A minibinder against acireductone dioxygenase

The surface that this binder covers on bacterial acireductone dioxygenase combines a helix, neighbouring loops and strands bearing nonpolar side chains and arginines. The binder has 65 residues and four helices.

Target sequence: MTHLYLPHTDQEITDFPQIKSFLSGQGVDLDRWEASFPLSETDSQERVLAAYAHKVNPYMKAHGFLTADVINVHPGTPNLDALRAKFLKEHTHSENEVRFFVDGSGVFWFHFEDGQVARLVCTQGDFLSVPKGAKHWFDLAPGYFVKAIRIFTNPEGWVAAYTGSKIEESYEGP

Starting binder sequence: MTPVQRRVRELLRKKKFKELIEFARENLDELEASDDPDAQLVYELAKTNDNPDFIPYFLRKYFFF

Co-folded model of the target and the binder:
Amino acid sequence: MTHLYLPHTDQEITDFPQIKSFLSGQGVDLDRWEASFPLSETDSQERVLAAYAHKVNPYMKAHGFLTADVINVHPGTPNLDALRAKFLKEHTHSENEVRFFVDGSGVFWFHFEDGQVARLVCTQGDFLSVPKGAKHWFDLAPGYFVKAIRIFTNPEGWVAAYTGSKIEESYEGP
Amino acid sequence: MTPVQRRVRELLRKKKFKELIEFARENLDELEASDDPDAQLVYELAKTNDNPDFIPYFLRKYFFF
Repeated sequence: MTHLYLPHTDQEITDFPQIKSFLSGQGVDLDRWEASFPLSETDSQERVLAAYAHKVNPYMKAHGFLTADVINVHPGTPNLDALRAKFLKEHTHSENEVRFFVDGSGVFWFHFEDGQVARLVCTQGDFLSVPKGAKHWFDLAPGYFVKAIRIFTNPEGWVAAYTGSKIEESYEGP
Repeated sequence: MTPVQRRVRELLRKKKFKELIEFARENLDELEASDDPDAQLVYELAKTNDNPDFIPYFLRKYFFF
């Protein structure tokens, strides 16, 4: 279940409208999309994209996004520990980061401009847009399974810009 | 940022993955010692894989979330 934790105030928020409202106030957009189309772990990227094209394609057209692909991380993924270690480092991107979670779960951490940190558990059906320049990191734990459609405006700007702060080490889960 | 770290990031940004693998294999000791997360992932992939198609496939699919 999608939920938000605010370490600085020790608040857990499970009401989706409240989660959405809080994130919106910090410039992060969260919505719910239908994600019940039956997919298997081995479905090709093309099959996953086709299953959700009726949502993804109009969104891309309306917002000027150019491409979409699929990331699928699971316990059998090669070099999983190295991937987790990389995703856990605080970074920014030079373009908006748009993710539609179609299966599994993953944890977005935000380090907002006002200094607050937030932990967002993203689940199937969550549609997340993180604004360019927002400090964040991603944790594959504890589920180590996430399947998401990624939507891009510029494929050349995908490399992370690491902050070097090491703030994530204060919040790392199990 | 070291020249090796900068080159790794440039090759990743330009998606020149085969060239990246060759560069990584010539610089394994410096990549292993690096504190850069991109360099560490590239090191692990180059160290453990000798299939010329696996690392480009992996990077295209998994490099960032």

At the outset, the binder's third helix lies against target Asn79, Ala82, Leu83 and Lys86, with binder Asp38 forming a salt bridge to that lysine. The fourth helix runs past target Pro78 and leads into an aromatic tail, whose last residue, Phe65, sits among target Ile71, Phe87, Arg99, Phe101, Phe108, Phe138 and Val146.

Every structure and every effect on binding described here comes from computation, not experiment. Each trial mutates the baseline, the best binder so far, and is compared with it.

In the first trial, R9V+P37V+L41M probably impairs binding severely. Binder Arg9, in the first helix, originally rests on target Tyr162, while Pro37 and Leu41 of the third helix both meet target Lys86. The variant cannot be placed reliably on the target, so its new contacts are unknown, and no single mutation can be blamed.

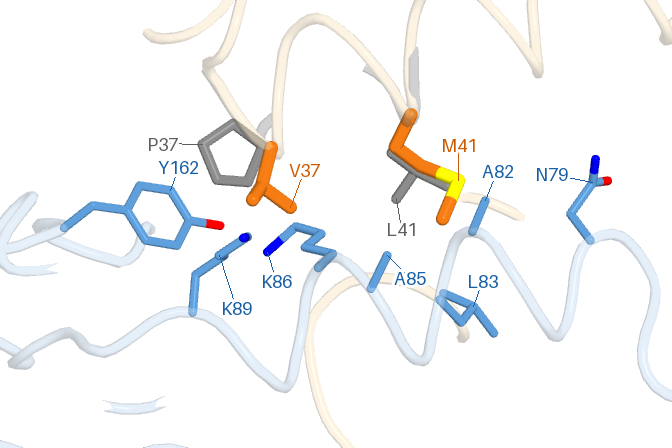
P37V+L41M laid onto the earlier pose near target Ala82, Lys86 and Tyr162, with old side chains gray, new ones orange and target residues blue. In every panel, a dashed line is a polar contact in that particular model; only those that persist from model to model count as bonds in the text.

The N49H variant is predicted to bind the target better. In the binder loop after the third helix, Asn49 only grazes target Asn79, whereas histidine forms a hydrogen bond with it. The imidazole ring plausibly brings a polar nitrogen within better reach of the target's amide. N49H enters the baseline.

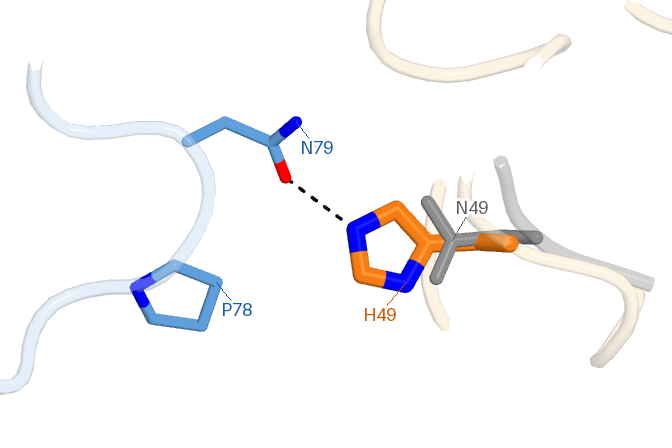
N49H beside target Pro78 and Asn79.

For D38W+L59W+F63M, the computed consequence is much weaker binding, with no dependable pose. Binder Leu59, in the fourth helix, and Phe63, in the tail, both lie near target Trp158. Tryptophan at position 38 cannot reproduce the salt bridge to target Lys86, a likely cost that this trial does not isolate.

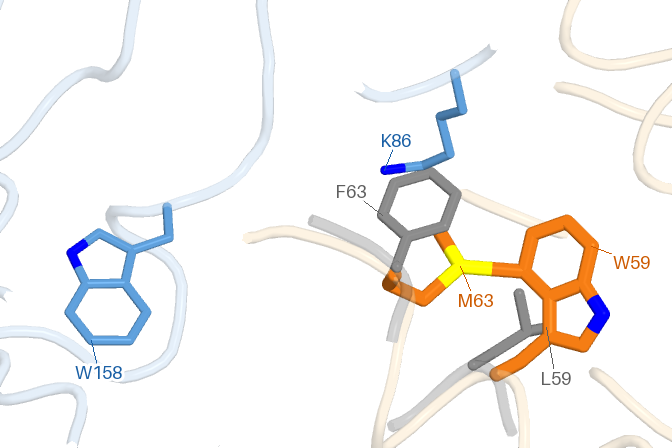
L59W+F63M with target Lys86 and Trp158.

Consider L59I+K61L+F65Y, which is expected to hurt binding greatly. Binder Lys61, in the fourth helix, hydrogen-bonds to target Gln45, as a leucine side chain cannot. Tyrosine at position 65 would bring a hydroxyl into a largely nonpolar pocket. Either might matter, as might the branching of Ile59, but the variant has no trustworthy pose to inspect.

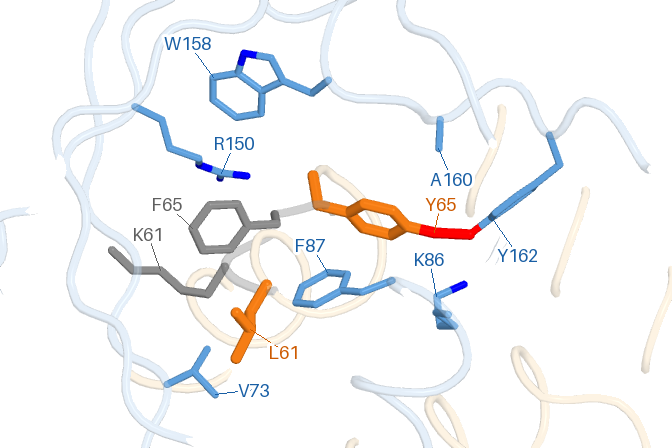
K61L+F65Y with target Val73, Phe87, Arg150 and Trp158.

Predicted binding, given L59F, drops. Binder Leu59 brushes target Trp158, while phenylalanine finds no lasting partner. Binder Arg9 gains a hydrogen bond to the backbone of target Ala160, but binder Phe17, Lys61 and Tyr62 lose contacts with target Trp158, Arg150 and Ile71, respectively. The larger ring may shift how the binder sits.

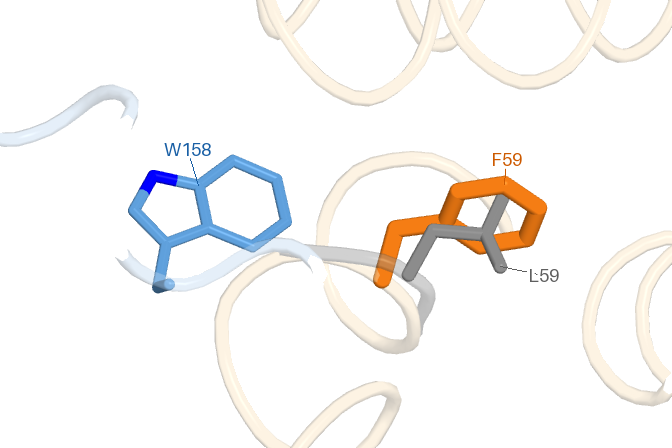
L59F beside target Trp158.

D38M+R60W+F65H probably impairs binding sharply, and no clear bound arrangement emerges. Binder Arg60, in the fourth helix, only skims target Arg150, but the other two positions are closely engaged. Methionine removes the charge that pairs with target Lys86, and histidine offers the pocket around target Phe87 a smaller, more polar ring.

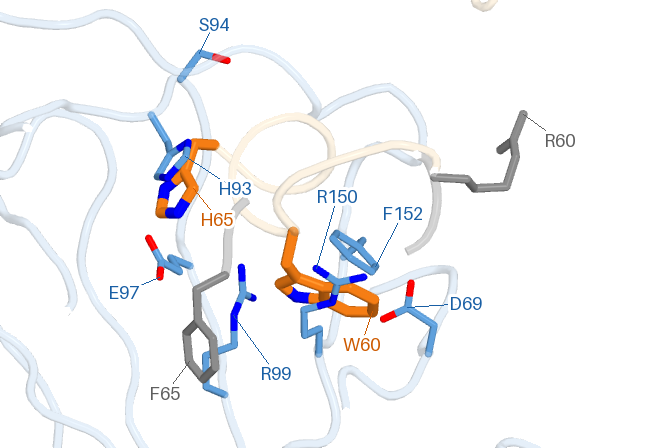
R60W+F65H laid onto the earlier pose near target Glu97, Arg99 and Arg150.

The F58Y+K61Q+F63M variant binds the target better in the model. In the fourth helix, Tyr58 still lies against target Pro78 and adds a hydrogen bond to its backbone, though packing with target Asn79 and Leu83 lapses. Binder Gln61 trades the bond to target Gln45 for one to the backbone of target Val70, while Met63 preserves the contacts of the phenylalanine it replaces. The new hydrogen bonds may explain the gain, but the credit cannot be divided. All three mutations join the baseline.

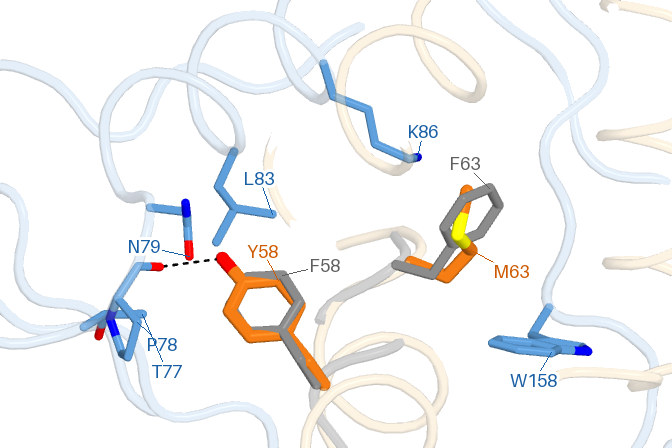
F58Y+F63M with target Pro78, Lys86 and Trp158.

With R9L+R13K+T48D, modelled binding worsens greatly. In the first helix, Leu9 gives up target Tyr162, and Lys13 settles against target Val159. In the third, Asp48 lacks the hydrogen bond that threonine makes to target Asn79. Binder Phe64 also moves from target His93 and Phe152 toward Lys86, Val159 and Ala160, and binder Tyr62 leaves target Ile71, suggesting that the C-terminal end sits less favorably.

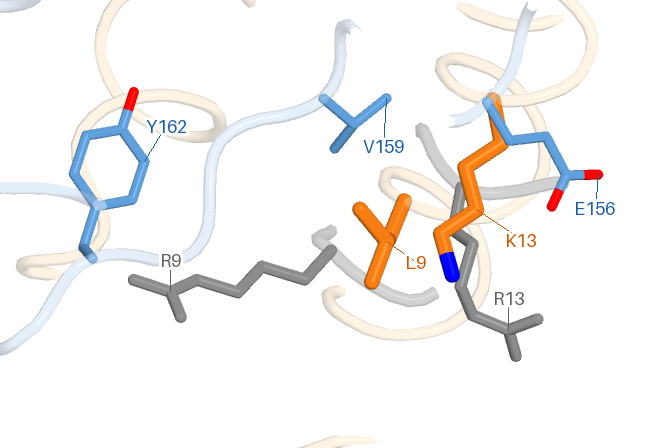
R9L+R13K near target Glu156, Val159 and Tyr162.

Take next F17W+L59S+Y62L, which is predicted to hurt binding badly and leaves the pose unresolved. Binder Phe17, in the second helix, and Leu59 have only marginal contact with target Trp158. Binder Tyr62, in the fourth helix, covers target Ile71, Val73, Thr77 and Leu83 and hydrogen-bonds to the backbone of Asn72. Leucine supplies neither its ring nor its hydroxyl, which may be part of the cost.

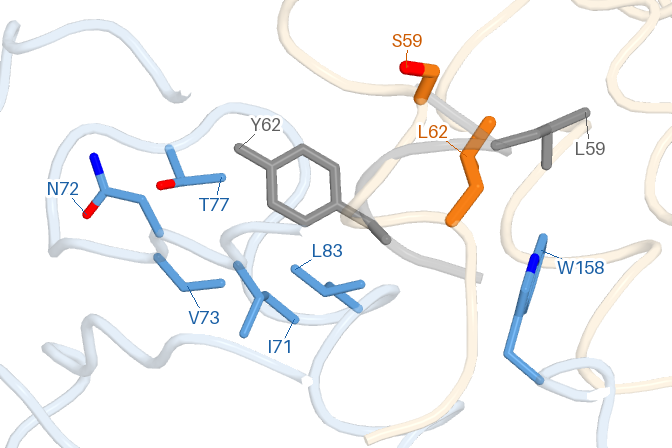
L59S+Y62L with target Ile71, Asn72, Val73 and Trp158.

Computed binding, given T48D alone, stays about level. Aspartate hydrogen-bonds to target Asn79 as threonine does, and binder Leu41 picks up contact with target Leu83. One polar partner seems to serve as well as the other, and the baseline keeps Thr48.

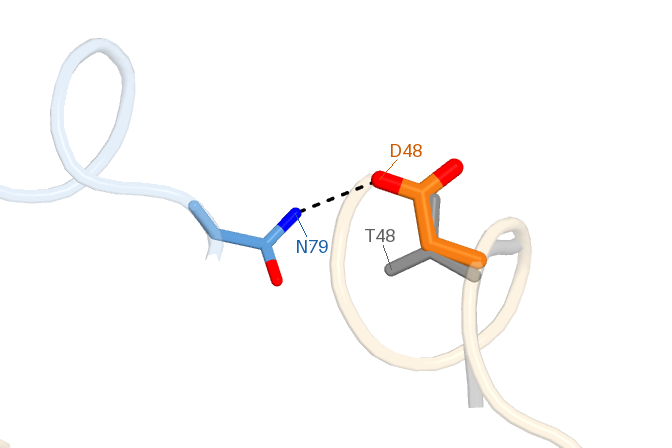
T48D beside target Asn79.

K15R+Y62N+M63F probably impairs binding. Binder Asn62 abandons the patch formed by target Ile71, Val73 and Leu83 and bonds through its backbone to target Arg150, while binder Phe63 takes over the patch. Binder loop position 15 loses its packing against target Trp158, and binder Phe64 leaves target Phe152. A neighbouring ring can apparently fill the vacancy without fully restoring the interface.

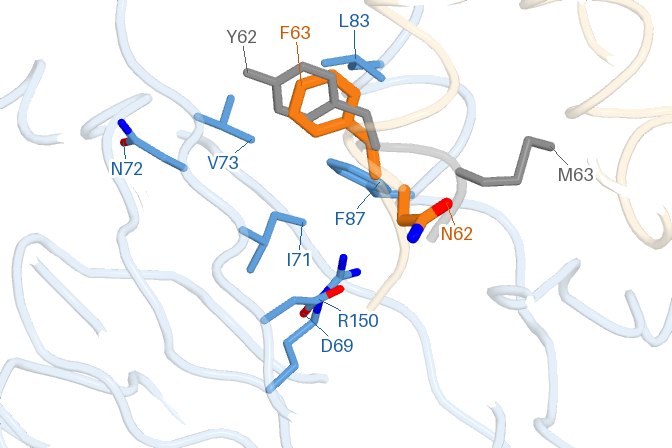
Y62N+M63F with target Ile71, Val73, Leu83 and Arg150.

The L41I variant is predicted to bind the target far worse. Binder Leu41 nestles against Ala82 and Lys86 on the target helix, whereas the isoleucine variant has no reliable placement. Since the two side chains are equal in size and similarly nonpolar, shape is the likely issue: branching next to the backbone may fit poorly between the helices.

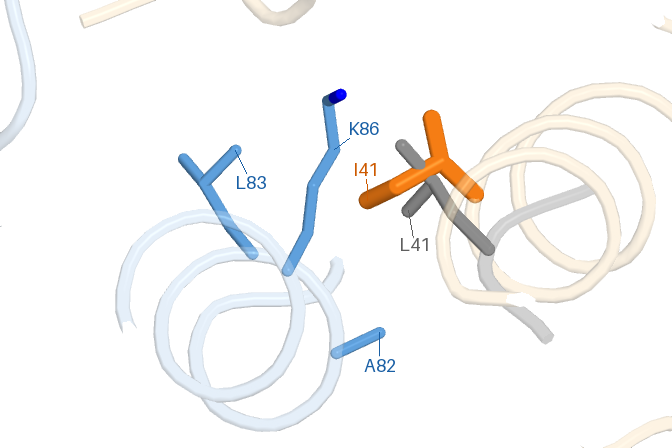
L41I against target Ala82, Leu83 and Lys86.

For F17I+D38V+L45V, the expected result is a steep loss of binding, with the new contacts undetermined. Valine cannot make the bonds from binder Asp38 to target Lys86 and Tyr162, and at position 45 it shortens the side chain that meets target Asn79. The ring at binder position 17 disappears too, so several causes are possible.

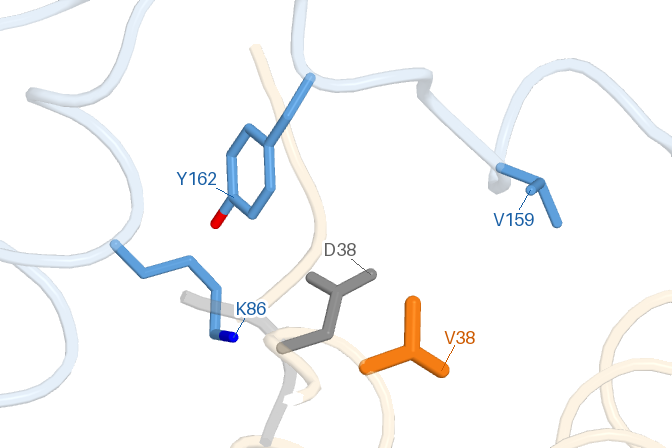
D38V near target Lys86, Val159 and Tyr162.

Consider now R60F, which greatly hurts modelled binding. Binder position 60 merely exchanges a glancing contact with target Arg150 for one with Trp158. Elsewhere, binder Phe54 loses its packing and Tyr58 its hydrogen bond, both with target Pro78. The fourth helix may have shifted, and new contacts from binder Leu41 and Tyr62 to target Leu83 and Asn72 do not compensate.

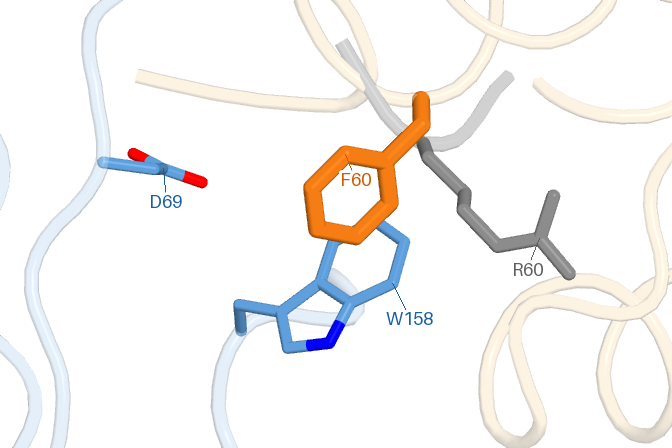
R60F with target Asp69 and Trp158.

Predicted binding, given P37R+L41K+F64L, drops steeply, and no convincing complex forms. Binder positions 37 and 41 both adjoin target Lys86, so positive charges there may be repelled. In the tail, leucine also removes the ring that lies against target His93, Phe152 and Trp158. These effects cannot be separated.

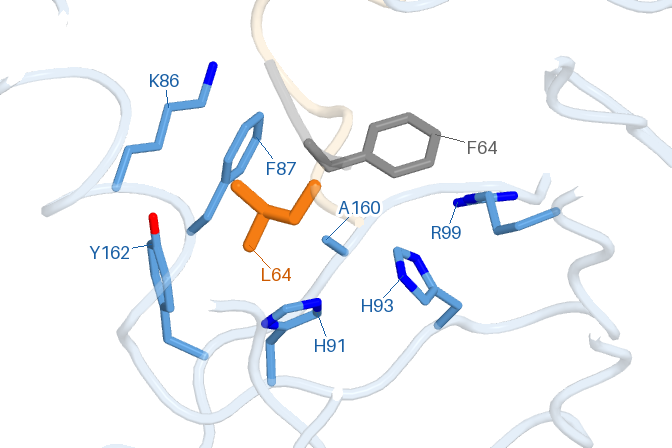
F64L with target Phe87, His93, Arg99 and Tyr162.

F17V probably impairs binding severely. Binder Phe17 scarcely reaches target Trp158, yet the valine variant has no well-defined pose. The contacts do not explain this. The ring may support the binder's own fold, an inference consistent with the losses in the trials containing F17W and F17I.

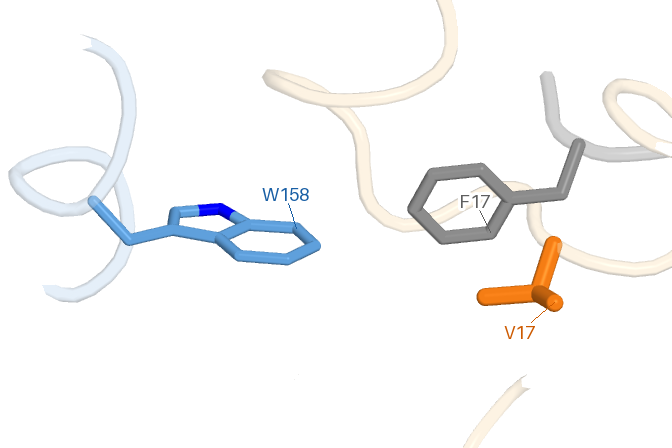
F17V beside target Trp158.

The R9L+K15R+T48D variant is computed to bind the target better. Binder positions 9 and 15 release target Tyr162 and Trp158, Asp48 keeps the hydrogen bond to target Asn79, and binder Phe64 gains contact with target Val159. These changes hardly account for the improvement. The much poorer R9L+R13K+T48D variant differs only at positions 13 and 15, which shows how strongly context matters. R9L+K15R+T48D is carried into the baseline.

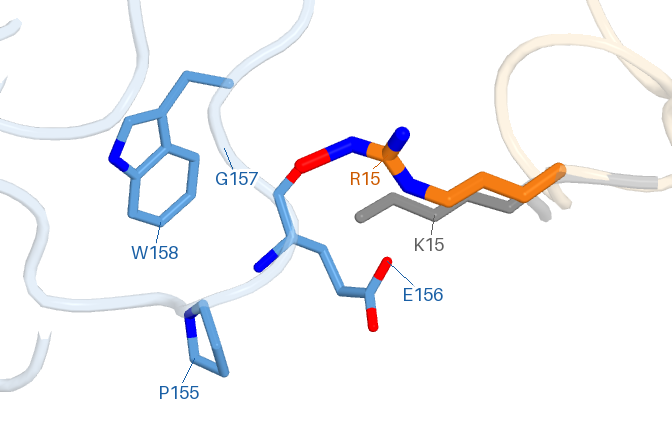
K15R near target Pro155, Glu156, Gly157 and Trp158.

With Y62F, predicted binding worsens. Phenylalanine still covers target Ile71, Val73, Thr77 and Leu83, but the hydrogen bond to the backbone of target Asn72 is gone. Because only a hydroxyl is removed, the trial points fairly directly to the value of that bond at the edge of a mostly nonpolar patch.

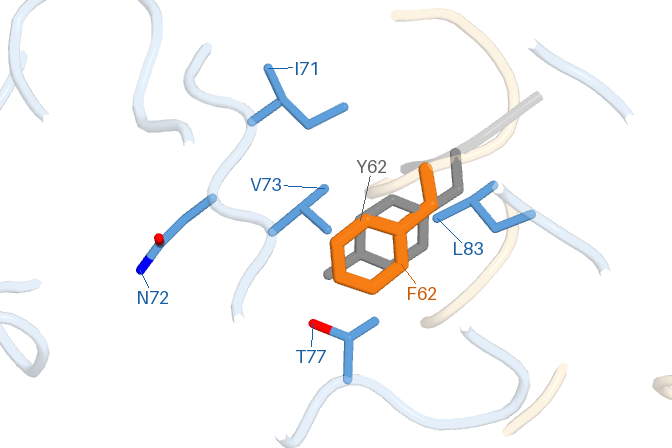
Y62F with target Ile71, Asn72, Val73, Thr77 and Leu83.

Take D38T+L45I+Y62R, which is expected to hurt binding heavily and yields no credible pose. Threonine lacks the charge to pair with target Lys86, isoleucine alters the shape presented to target Asn79, and arginine would bring a charge to target Ile71 and Leu83. Any of these may contribute.

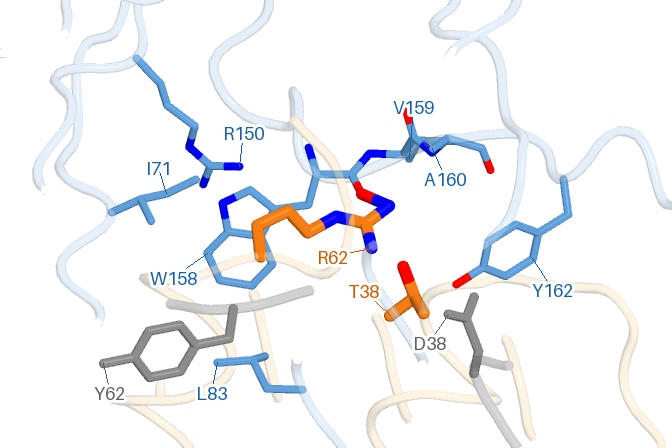
D38T+Y62R with target Ile71, Leu83, Arg150 and Tyr162.

The best design overall carries R9L+K15R+T48D+N49H+F58Y+K61Q+F63M. It is predicted to bind far better than the starting binder, and its interface is modelled with confidence.

Final binder sequence: MTPVQRRVLELLRKRKFKELIEFARENLDELEASDDPDAQLVYELAKDHDNPDFIPYYLRQYMFF

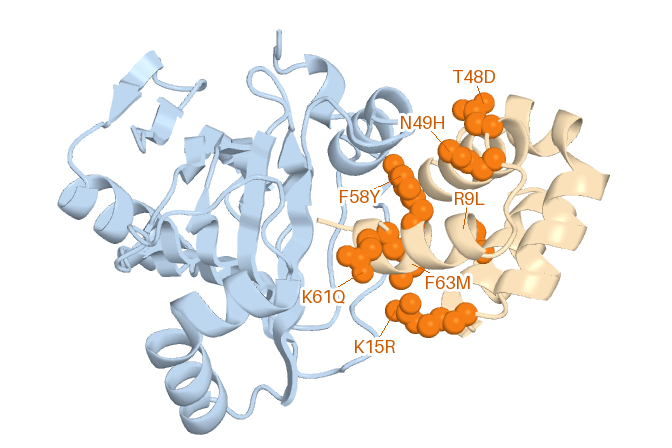
The final complex, with the target pale blue, the binder pale orange and side chains that differ from the start as orange spheres.

Against this target, the predictions favor an aromatic C-terminal end on the binder. Position 62 is best served by tyrosine, with its ring on target Ile71, Val73 and Leu83 and its hydroxyl bonded to the target backbone. Binder Phe64 lies against target Trp158 and Val159, and binder Phe65 fills the phenylalanine-rich pocket. On the third helix, the favored arrangement has Pro37 and Leu41 beside target Lys86, with Asp38 pairing with its charge. Of these positions, only 41 and 62 are tested by single mutations.

Around this core, the predictions favor hydrogen-bonding side chains facing the target loop: binder His49 and either threonine or aspartate at 48 for target Asn79, and binder Tyr58, gained together with Gln61 and Met63, for target Pro78. They also favor keeping binder Phe17, Leu59 and Arg60, although these hardly touch the target. They disfavor valine at binder position 17, isoleucine at 41, phenylalanine at 59 or 60 and loss of the hydroxyl at 62. Less certainly, they argue against removing the acid at 38, placing positive charge beside target Lys86 or putting a polar ring at 65.